# Redesigning an antibody Fv against a MarR-type protein

The target is an HTH marR-type domain-containing protein.

Target sequence: MRRRMLAQLEPWGITPHHARALRCIGETDRARLRDVADRLRIAARSATEVVDALQEKGLVTREPDPLDRRATLVSPTEDGRRLVEAIDAARAERNAEFFGALTAQDRATLHRILGSLPVE

Starting Fv, numbered sequentially along each chain: VH: QVQLVQSGAEVKKPGASVKVSCKASGYSFNIGASHWVRQAPGQGLEWMGWIMPVFGVTNYAQKVQGRVTMTADTSTSTAYMDLRSLRSDDTAVYYCARRAGPTGTYVWGQGTTVTVSS VL: DIVMTQTPLSLSVTPGQPASISCKSSQSLLESNGRTYFYWYLQKPGQPPQLLIYEVSKRASGVPDRFSGSGSGTDFTLKISRVEAEDVGIYYCMQSKNGTGTFGQGTKVEIK

Computed backbone of the complex, before any changes:
């Protein structure tokens, strides 16, 4: 499911890590770089590299934290927001196509399998 | 150094179509949206819509919905705006705009004058 | 559509004096994510528009700090602490809530 969507992003240099980071940054009004690292469970330097790449692509901006001028806040640009929304819309459309293409038997089989799994 | 270069002025009759191009020069065409904004003579700015080249995503202003198609060709770094069923009140300068840098900078094309008259 | 109303529509300012422009939206621009996609543009004579302020109060790259934006909900203000000759032109507010856009009608700023 994600492989087809990611292939469309590859010419633009957008990896799954970039998309996760961008979404994480967009979930809060005041994301510090360390908060991004903590929420993604990655090293601080890895978070810096991902944010640098997103900023170079025009998907996020940095600004000083008004509560601590030595800290940096990261926020999505409008293009960053649009990209996350486009990814989410493409994922939802792909899921609808997948379930719509199943036969009645396939749907019944899938429903039975999913009902037998642990709660999630 | 970063420029958006638009196609030349056009004169059209009511009912015709116009296709304006907007080519990026001096930088790589990024994943960001290309915006289209028009300005009728002596009037303010009117946003028409945007296109984001990935997934073919567009968003059009309600006033032009159904008459406009925005496309992008990443191999030539060019965005297009096609406006159909032209009316005299479509007479305007048409601008494209894109984010061209990492820090909130937008670059605007020079504008394309479209005149619709009988 | 969200209507953006600017006041005043014209300003004549002595060089070095402050200027203030108001923009009101017909509905709240606050999005569910806590952000407000509100912008100020300047169109200098004979030029395309240029971005001054994004997200209410954030200055675009290269914009002098004499420009400041403020506001929330439906009421927004652009302030120029000391107007200079290069600041003449037409100022537009713009909103981008839910990915659609509308501009205010513009405020012409002149030096007297």
């Amino acid at each position: 499911m994600r492989r087809r969507m990611l292939a469309q992003l590859e010419p633009w240099g957008i990896t799954p890590h970039h998309a996760r980071a961008l979404r994480c940054i967009g979930e809060t009004d005041r994301a510090r770089l360390r908060d991004v690292a903590d929420r993604l469970r990655i090293a601080a330097r890895s978070a810096t590299e991902v944010v640098d790449a997103l900023q170079e692509k025009g998907l996020v901006t940095r600004e000083p934290d008004p509560l601590d001028r030595r800290a940096t806040l990261v926020s999505p640009t409008e293009d960053g927001r649009r990209l996350v929304e486009a990814i989410d819309a493409a994922r939802a459309e792909r899921n609808a196509e997948f379930f719509g293409a199943l036969t009645a038997q396939d749907r019944a089989t899938l429903h039975r399998i999913l009902g037998s799994l642990p709660v999630e | 150094q970063v420029q958006l270069v638009q196609s030349g002025a056009e004169v059209k009759k009511p009912g015709a179509s116009v296709k304006v191009s907007c080519k990026a020069s001096g930088y790589s065409f990024n994943i960001g949206a290309s915006h289209w904004v028009r300005q009728a003579p002596g009037q303010g700015l009117e946003w028409m819509g945007w296109i984001m080249p990935v997934f073919g995503v567009t968003n059009y202003a309600q006033k032009v919905q159904g008459r406009v198609t925005m496309t992008a060709d990443t191999s030539t770094s060019t965005a297009y705006m096609d406006l159909r069923s032209l009316r005299s009140d479509d007479t305007a300068v048409y601008y494209c705009a894109r984010r061209a840098g990492p820090t909130g900078t937008y670059v605007w094309g020079q504008g394309t004058t479209v005149t619709v008259s009988s | 559509d969200i209507v953006m109303t600017q006041t005043p529509l014209s300003l004549s300012v002595t060089p070095g004096q402050p200027a203030s422009i108001s923009c009101k939206s017909s509905q709240s621009l606050l999005e569910s994510n806590g952000r407000t996609y509100f912008y100020w543009y300047l169109q200098k004579p004979g030029q395309p528009p240029q971005l001054l302020i994004y997200e209410v109060s954030k200055r675009a790259s290269g914009v002098p700090d004499r420009f400041s934006g403020s506001g929330s909900g439906t009421d927004f203000t652009l302030k120029i602490s000391r107007v200079e000759a290069e600041d003449v032109g037409i100022y537009y507010c713009m909103q981008s809530k839910n990915g659609t856009g509308t501009f205010g009608q513009g405020t012409k700023v002149e030096i007297k």

All structures and binding effects here are computed, not measured.

## 1. Light R35W

Problem: Light Arg35, in CDR-L1, grazes target Asp29, Ser75 and Pro76. With R35W, would the complex be more or less stable?

Solution: It is predicted to be far less stable. No reliable binding pose emerges, and arginine's faint contacts do not explain so large a loss.

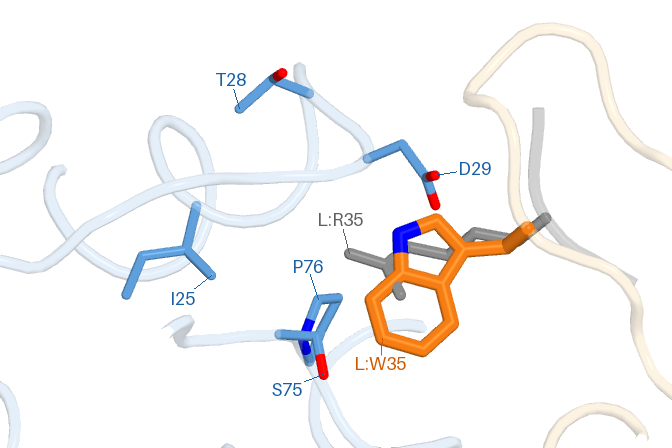
Light R35W on the template's pose near target Asp29, Ser75 and Pro76, with the old side chain gray, the new orange and the target blue. Throughout, dashed lines are the polar contacts of just the one model drawn; only those that persist from model to model count as bonds in the text.

## 2. Light R35Y

Problem: Light R35Y puts tyrosine where arginine skims that same patch. Is this an affinity-maturing replacement?

Solution: No, predicted affinity erodes sharply, and the pose is uncertain. A rigid ring may substitute poorly for a flexible, positively charged hydrogen-bond donor.

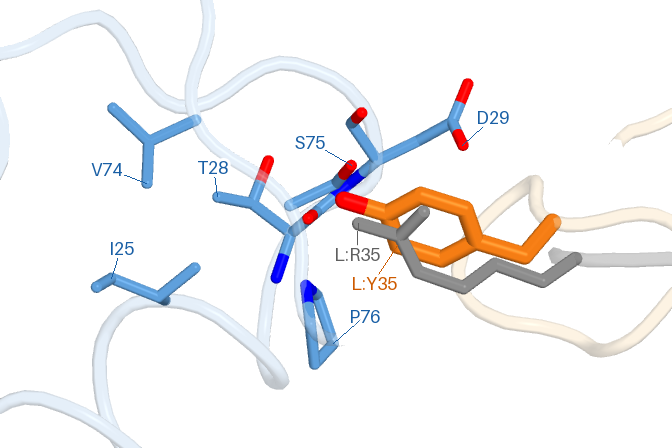
Light R35Y on the template's pose, near target Asp29, Val74 and Ser75.

## 3. Heavy A33D and P102N

Problem: Heavy Ala33 (CDR-H1) touches target Arg82 and hydrogen-bonds through its backbone to target Asp79. Heavy Pro102 (CDR-H3) rests against target Gln55. Are A33D and P102N together tolerated without loss of affinity?

Solution: No, modelled affinity is lost. Heavy Asp33 gains a salt bridge to target Arg82 but loses the backbone bond, while heavy Asn102 only brushes the target. Either replacement could be responsible.

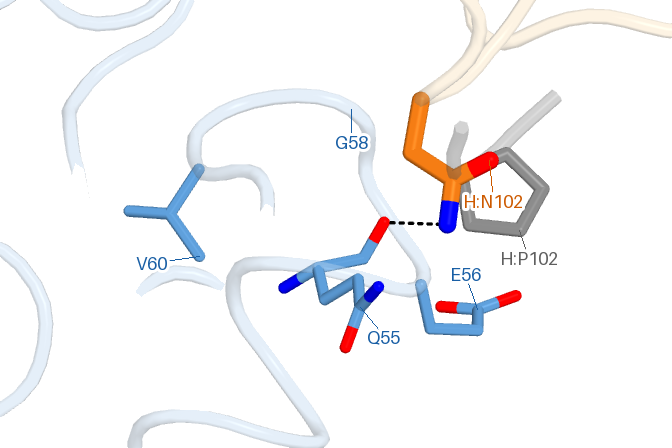
Heavy P102N beside target Gln55, Glu56, Gly58 and Val60.

## 4. Heavy F55K and light Y37D

Problem: Heavy Phe55 (CDR-H2) lies against target Met5, Gln8, Leu9, Ala86, Ile87 and Ala90. Light Tyr37 (CDR-L1) touches target Glu78 and hydrogen-bonds to target Arg81. Does the variant with F55K and Y37D lose or gain affinity?

Solution: It loses heavily in the prediction, with no dependable pose. Both replacements trade aromatic packing for charge, probably unwelcome in a largely nonpolar patch or beside target Glu78, but their effects cannot be separated.

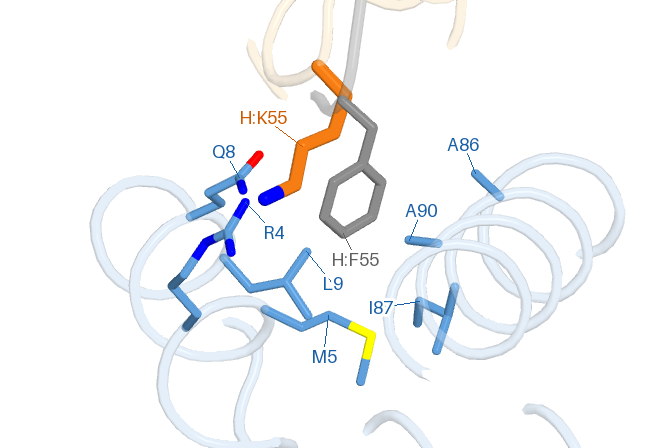
Heavy F55K on the template's pose, among target Met5, Leu9 and Ala86.

## 5. Heavy V54I

Problem: Heavy Val54 (CDR-H2) contacts target Gln8 and Leu9. Would V54I make the complex more or less stable?

Solution: Less stable, as computed. The isoleucine meets target Leu9 and Trp12, and both it and heavy Phe55 lose touch with target Gln8. The extra carbon may disturb local packing, outweighing a new hydrogen bond from heavy Tyr106 to target Glu78.

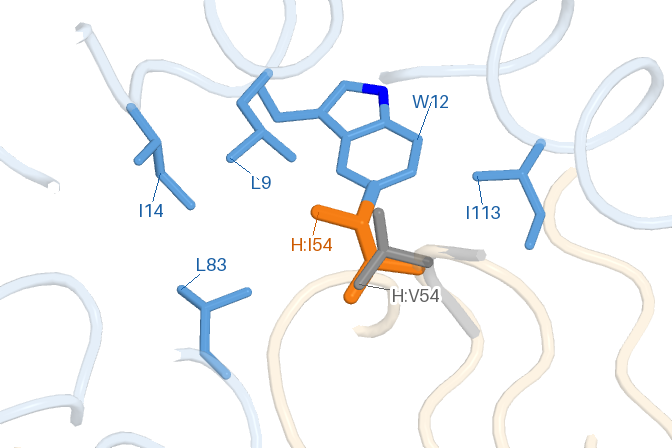
Heavy V54I near target Leu9 and Trp12, with the template laid onto the variant's pose.

## 6. Heavy P102L

Problem: Heavy Pro102 leans on target Gln55. Would P102L alone mature affinity?

Solution: No, expected affinity falls steeply, and the Fv cannot be placed confidently. A protruding hydrophobic side chain may suit this polar surface poorly.

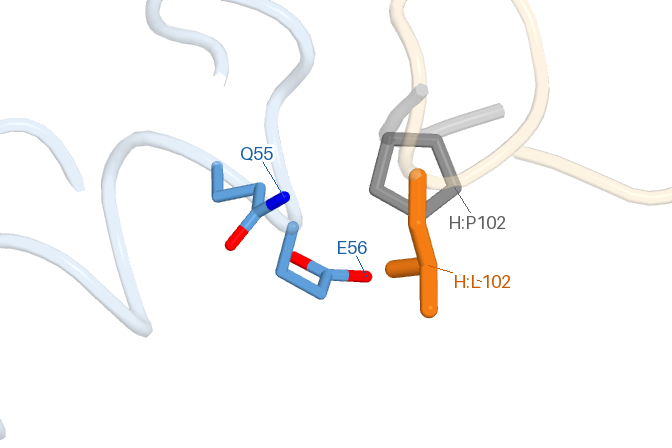
Heavy P102L on the template's pose, beside target Gln55 and Glu56.

## 7. Heavy I31F

Problem: Heavy Ile31 (CDR-H1) nestles among target Trp12, Leu59 and Leu83. Is I31F tolerated without loss of affinity?

Solution: No, predicted affinity drops. The ring keeps those partners and adds target Ile14 and Lys57, but heavy Pro53 parts from target Trp12, and heavy Phe55 from target Gln8. Its bulk may shift neighbouring CDR-H2.

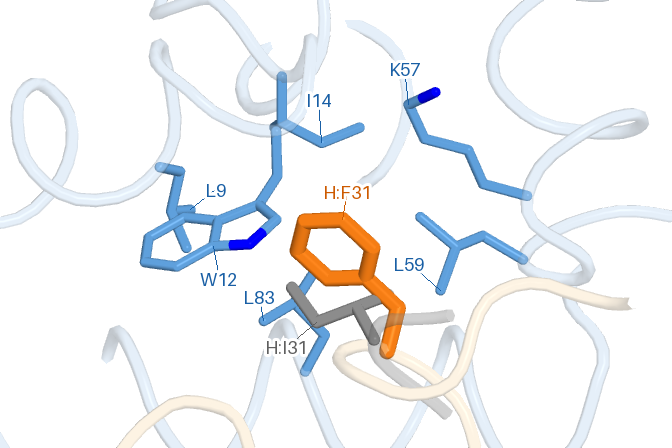
Heavy I31F among target Trp12, Ile14, Lys57, Leu59 and Leu83.

## 8. Light R35I

Problem: Light Arg35 sits loosely by target Asp29, Ser75 and Pro76. Does the R35I variant lose or gain affinity relative to the template?

Solution: It is predicted to lose greatly, and yields no trustworthy pose. Since an aliphatic side chain fails as the rings do, arginine's charge or hydrogen bonding probably matters.

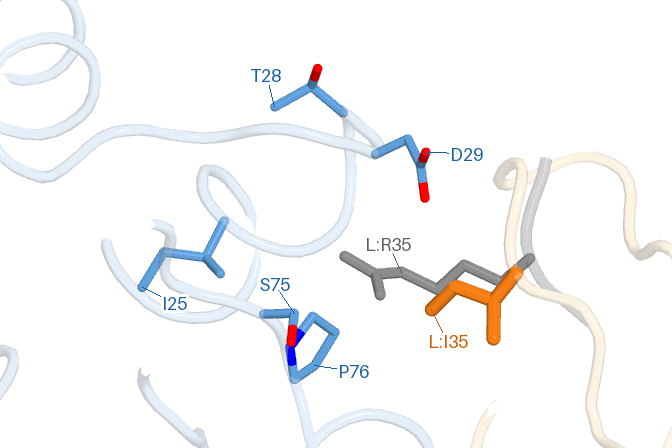
Light R35I on the template's pose, near target Ile25, Thr28 and Ser75.

## 9. Heavy G32Y and light G99E

Problem: Heavy Gly32 (CDR-H1) just reaches target Asp79, and light Gly99 (CDR-L3) grazes target Arg81. With G32Y and G99E, would the complex be more or less stable?

Solution: Much less stable in the model, with the pose unresolved. Either site may need glycine's small size or backbone freedom.

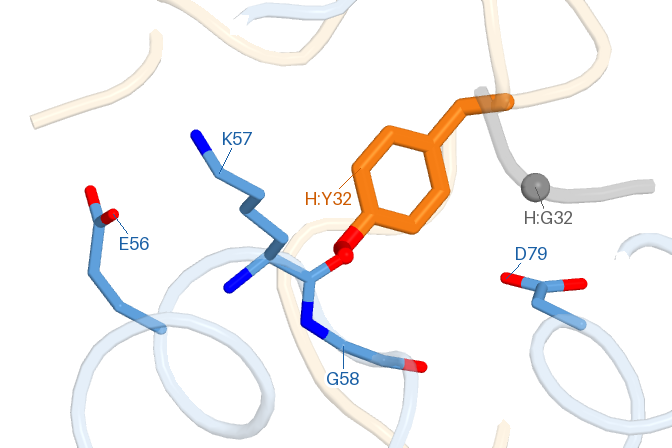
Heavy G32Y near target Glu56, Lys57, Gly58 and Asp79.

## 10. Heavy A33L

Problem: Heavy Ala33 offers its backbone to target Asp79 and touches target Arg82. Would A33L count as affinity-maturing?

Solution: Yes, it matures predicted affinity, and this variant becomes the template. Leucine keeps the backbone bond and packs against target Glu78, Asp79 and Arg82, plausibly covering their nonpolar stems. Elsewhere, light Asn33 gains a hydrogen bond to the backbone of target Gly26, while heavy Ile31 releases target Leu83.

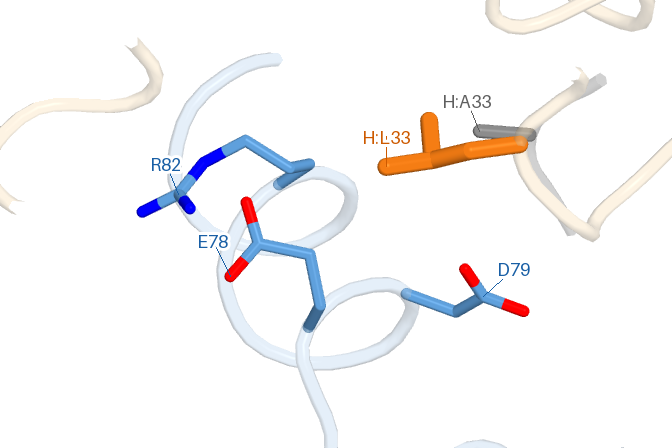
Heavy A33L beside target Glu78, Asp79 and Arg82.

## 11. Heavy L33W

Problem: Heavy Leu33 now lies against target Glu78, Asp79 and Arg82. Is L33W tolerated without loss of affinity?

Solution: No, computed affinity falls drastically, and no convincing pose is found. The space that accommodates leucine is probably too small for tryptophan.

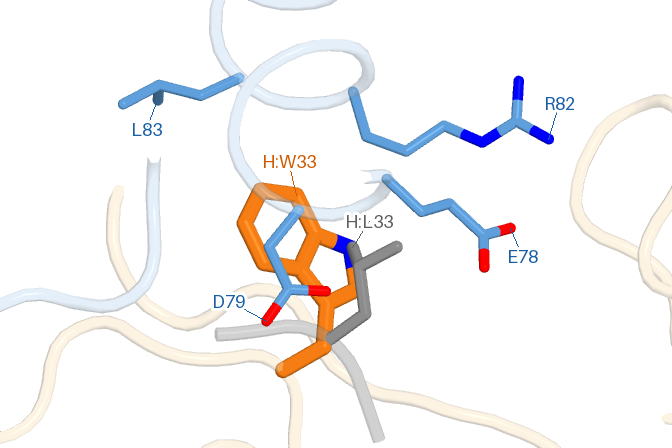
Heavy L33W beside target Glu78, Asp79, Arg82 and Leu83.

## 12. Heavy Y27W and light S96N

Problem: Heavy Tyr27 (CDR-H1) hydrogen-bonds to the backbone of target Glu56, and light Ser96 (CDR-L3) bonds to target Glu78 and Arg81. Does the variant with Y27W and S96N lose or gain affinity?

Solution: It gains predicted affinity and becomes the template. Heavy Trp27 keeps its bond and adds packing against target Lys57 and Gly58. Light Asn96 retains both partners and packs against target Glu78, while its backbone bond moves from target Arg81 to Arg82. Heavy His35 and Tyr106 also gain hydrogen bonds to target Glu78. Broader packing, the richer polar network or both could explain the gain.

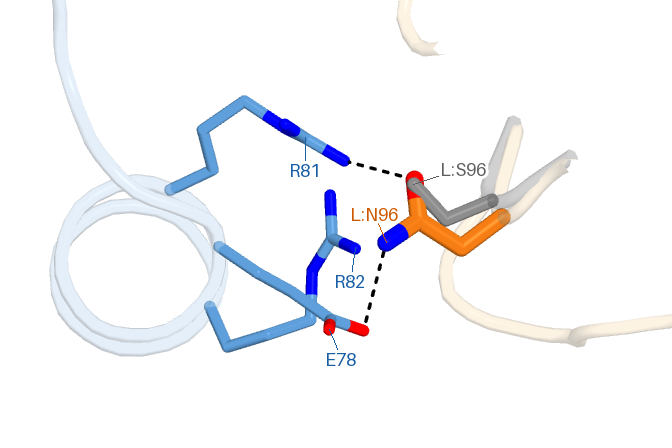
Light S96N beside target Glu78, Arg81 and Arg82.

## 13. Heavy P102R

Problem: Heavy Pro102 still contacts target Gln55. Would P102R make the complex more or less stable?

Solution: About equally stable by prediction, so the template keeps proline. Arginine preserves that contact and forms a salt bridge with target Glu56. However, heavy Trp27 and His35 lose their hydrogen bonds to the target, which may cancel the benefit.

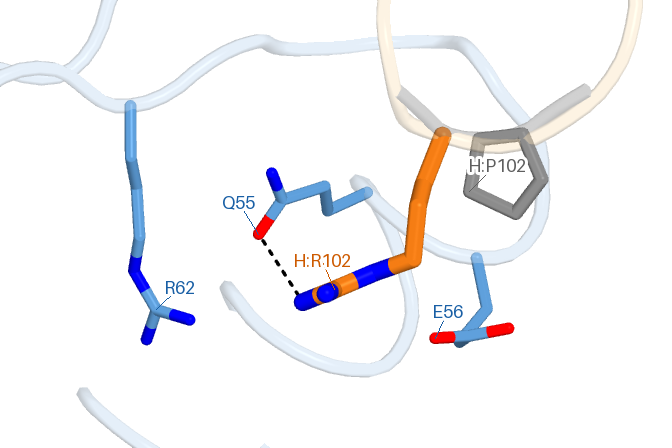
Heavy P102R near target Gln55, Glu56 and Arg62.

## 14. Light R35G and G99S

Problem: In this template, light Arg35 hydrogen-bonds to target Ser75 and the backbones of target Ile25 and Thr28, and rests on target Pro76. Light Gly99 skims target Arg82. Would R35G with G99S mature affinity?

Solution: No, predicted affinity erodes severely, leaving no reliable pose. Losing arginine's bonds is a likely cause, consistent with the other replacements there, though G99S may contribute.

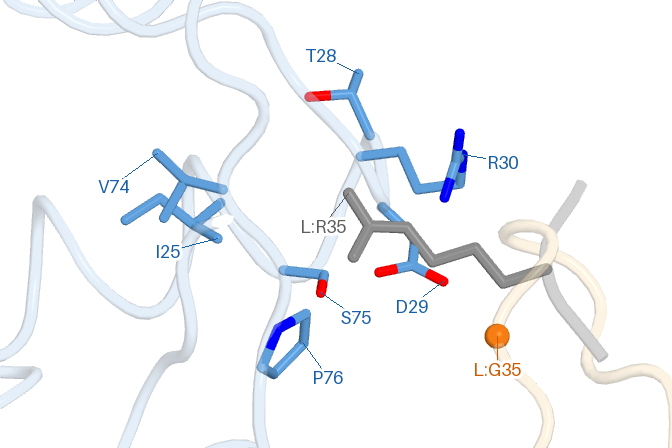
Light R35G near target Ile25, Thr28, Ser75 and Pro76.

## What the target wants

The best design is variant 12, carrying heavy Y27W, heavy A33L and light S96N. It is predicted to bind far better than the starting Fv.

Final sequence: VH: QVQLVQSGAEVKKPGASVKVSCKASGWSFNIGLSHWVRQAPGQGLEWMGWIMPVFGVTNYAQKVQGRVTMTADTSTSTAYMDLRSLRSDDTAVYYCARRAGPTGTYVWGQGTTVTVSS VL: DIVMTQTPLSLSVTPGQPASISCKSSQSLLESNGRTYFYWYLQKPGQPPQLLIYEVSKRASGVPDRFSGSGSGTDFTLKISRVEAEDVGIYYCMQNKNGTGTFGQGTKVEIK

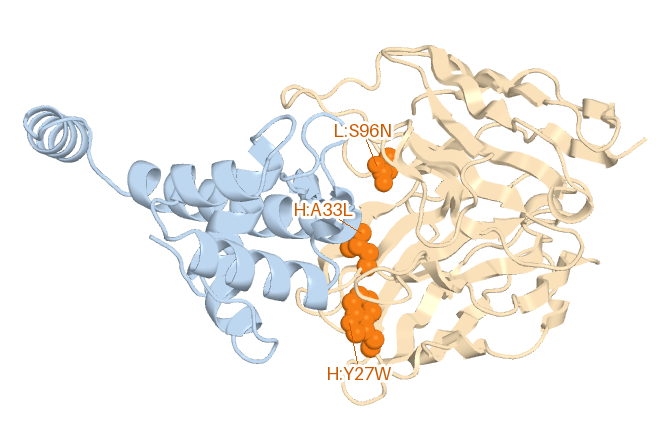
The whole final complex, with the target pale blue, the binder pale orange and the replaced side chains as orange spheres.

The predictions favor close packing and hydrogen bonding around the target's charged helix at Glu78, Asp79, Arg81 and Arg82. Heavy position 33 does best with a medium-sized hydrophobic side chain, leucine, that preserves the backbone bond. Heavy His35 and Tyr106 and light Tyr39 and Asn96 supply polar partners, and heavy Trp27 covers target Lys57 and Gly58. Heavy Trp27 and light Asn96 are supported only as a pair.

On the target's nonpolar patch around Leu9, Trp12 and Leu83, the predictions favor keeping hydrophobic heavy Ile31, Val54 and Phe55, without enlarging the first two. They also favor arginine at light 35, where every variant tried fares far worse. Heavy 102 accepts proline or arginine.

They disfavor leucine at heavy 102, tryptophan at heavy 33, jointly replacing heavy Gly32 and light Gly99 with larger residues, and jointly charging heavy 55 and light 37. An added salt bridge or extra contact is no guarantee of better predicted binding when existing interactions are lost.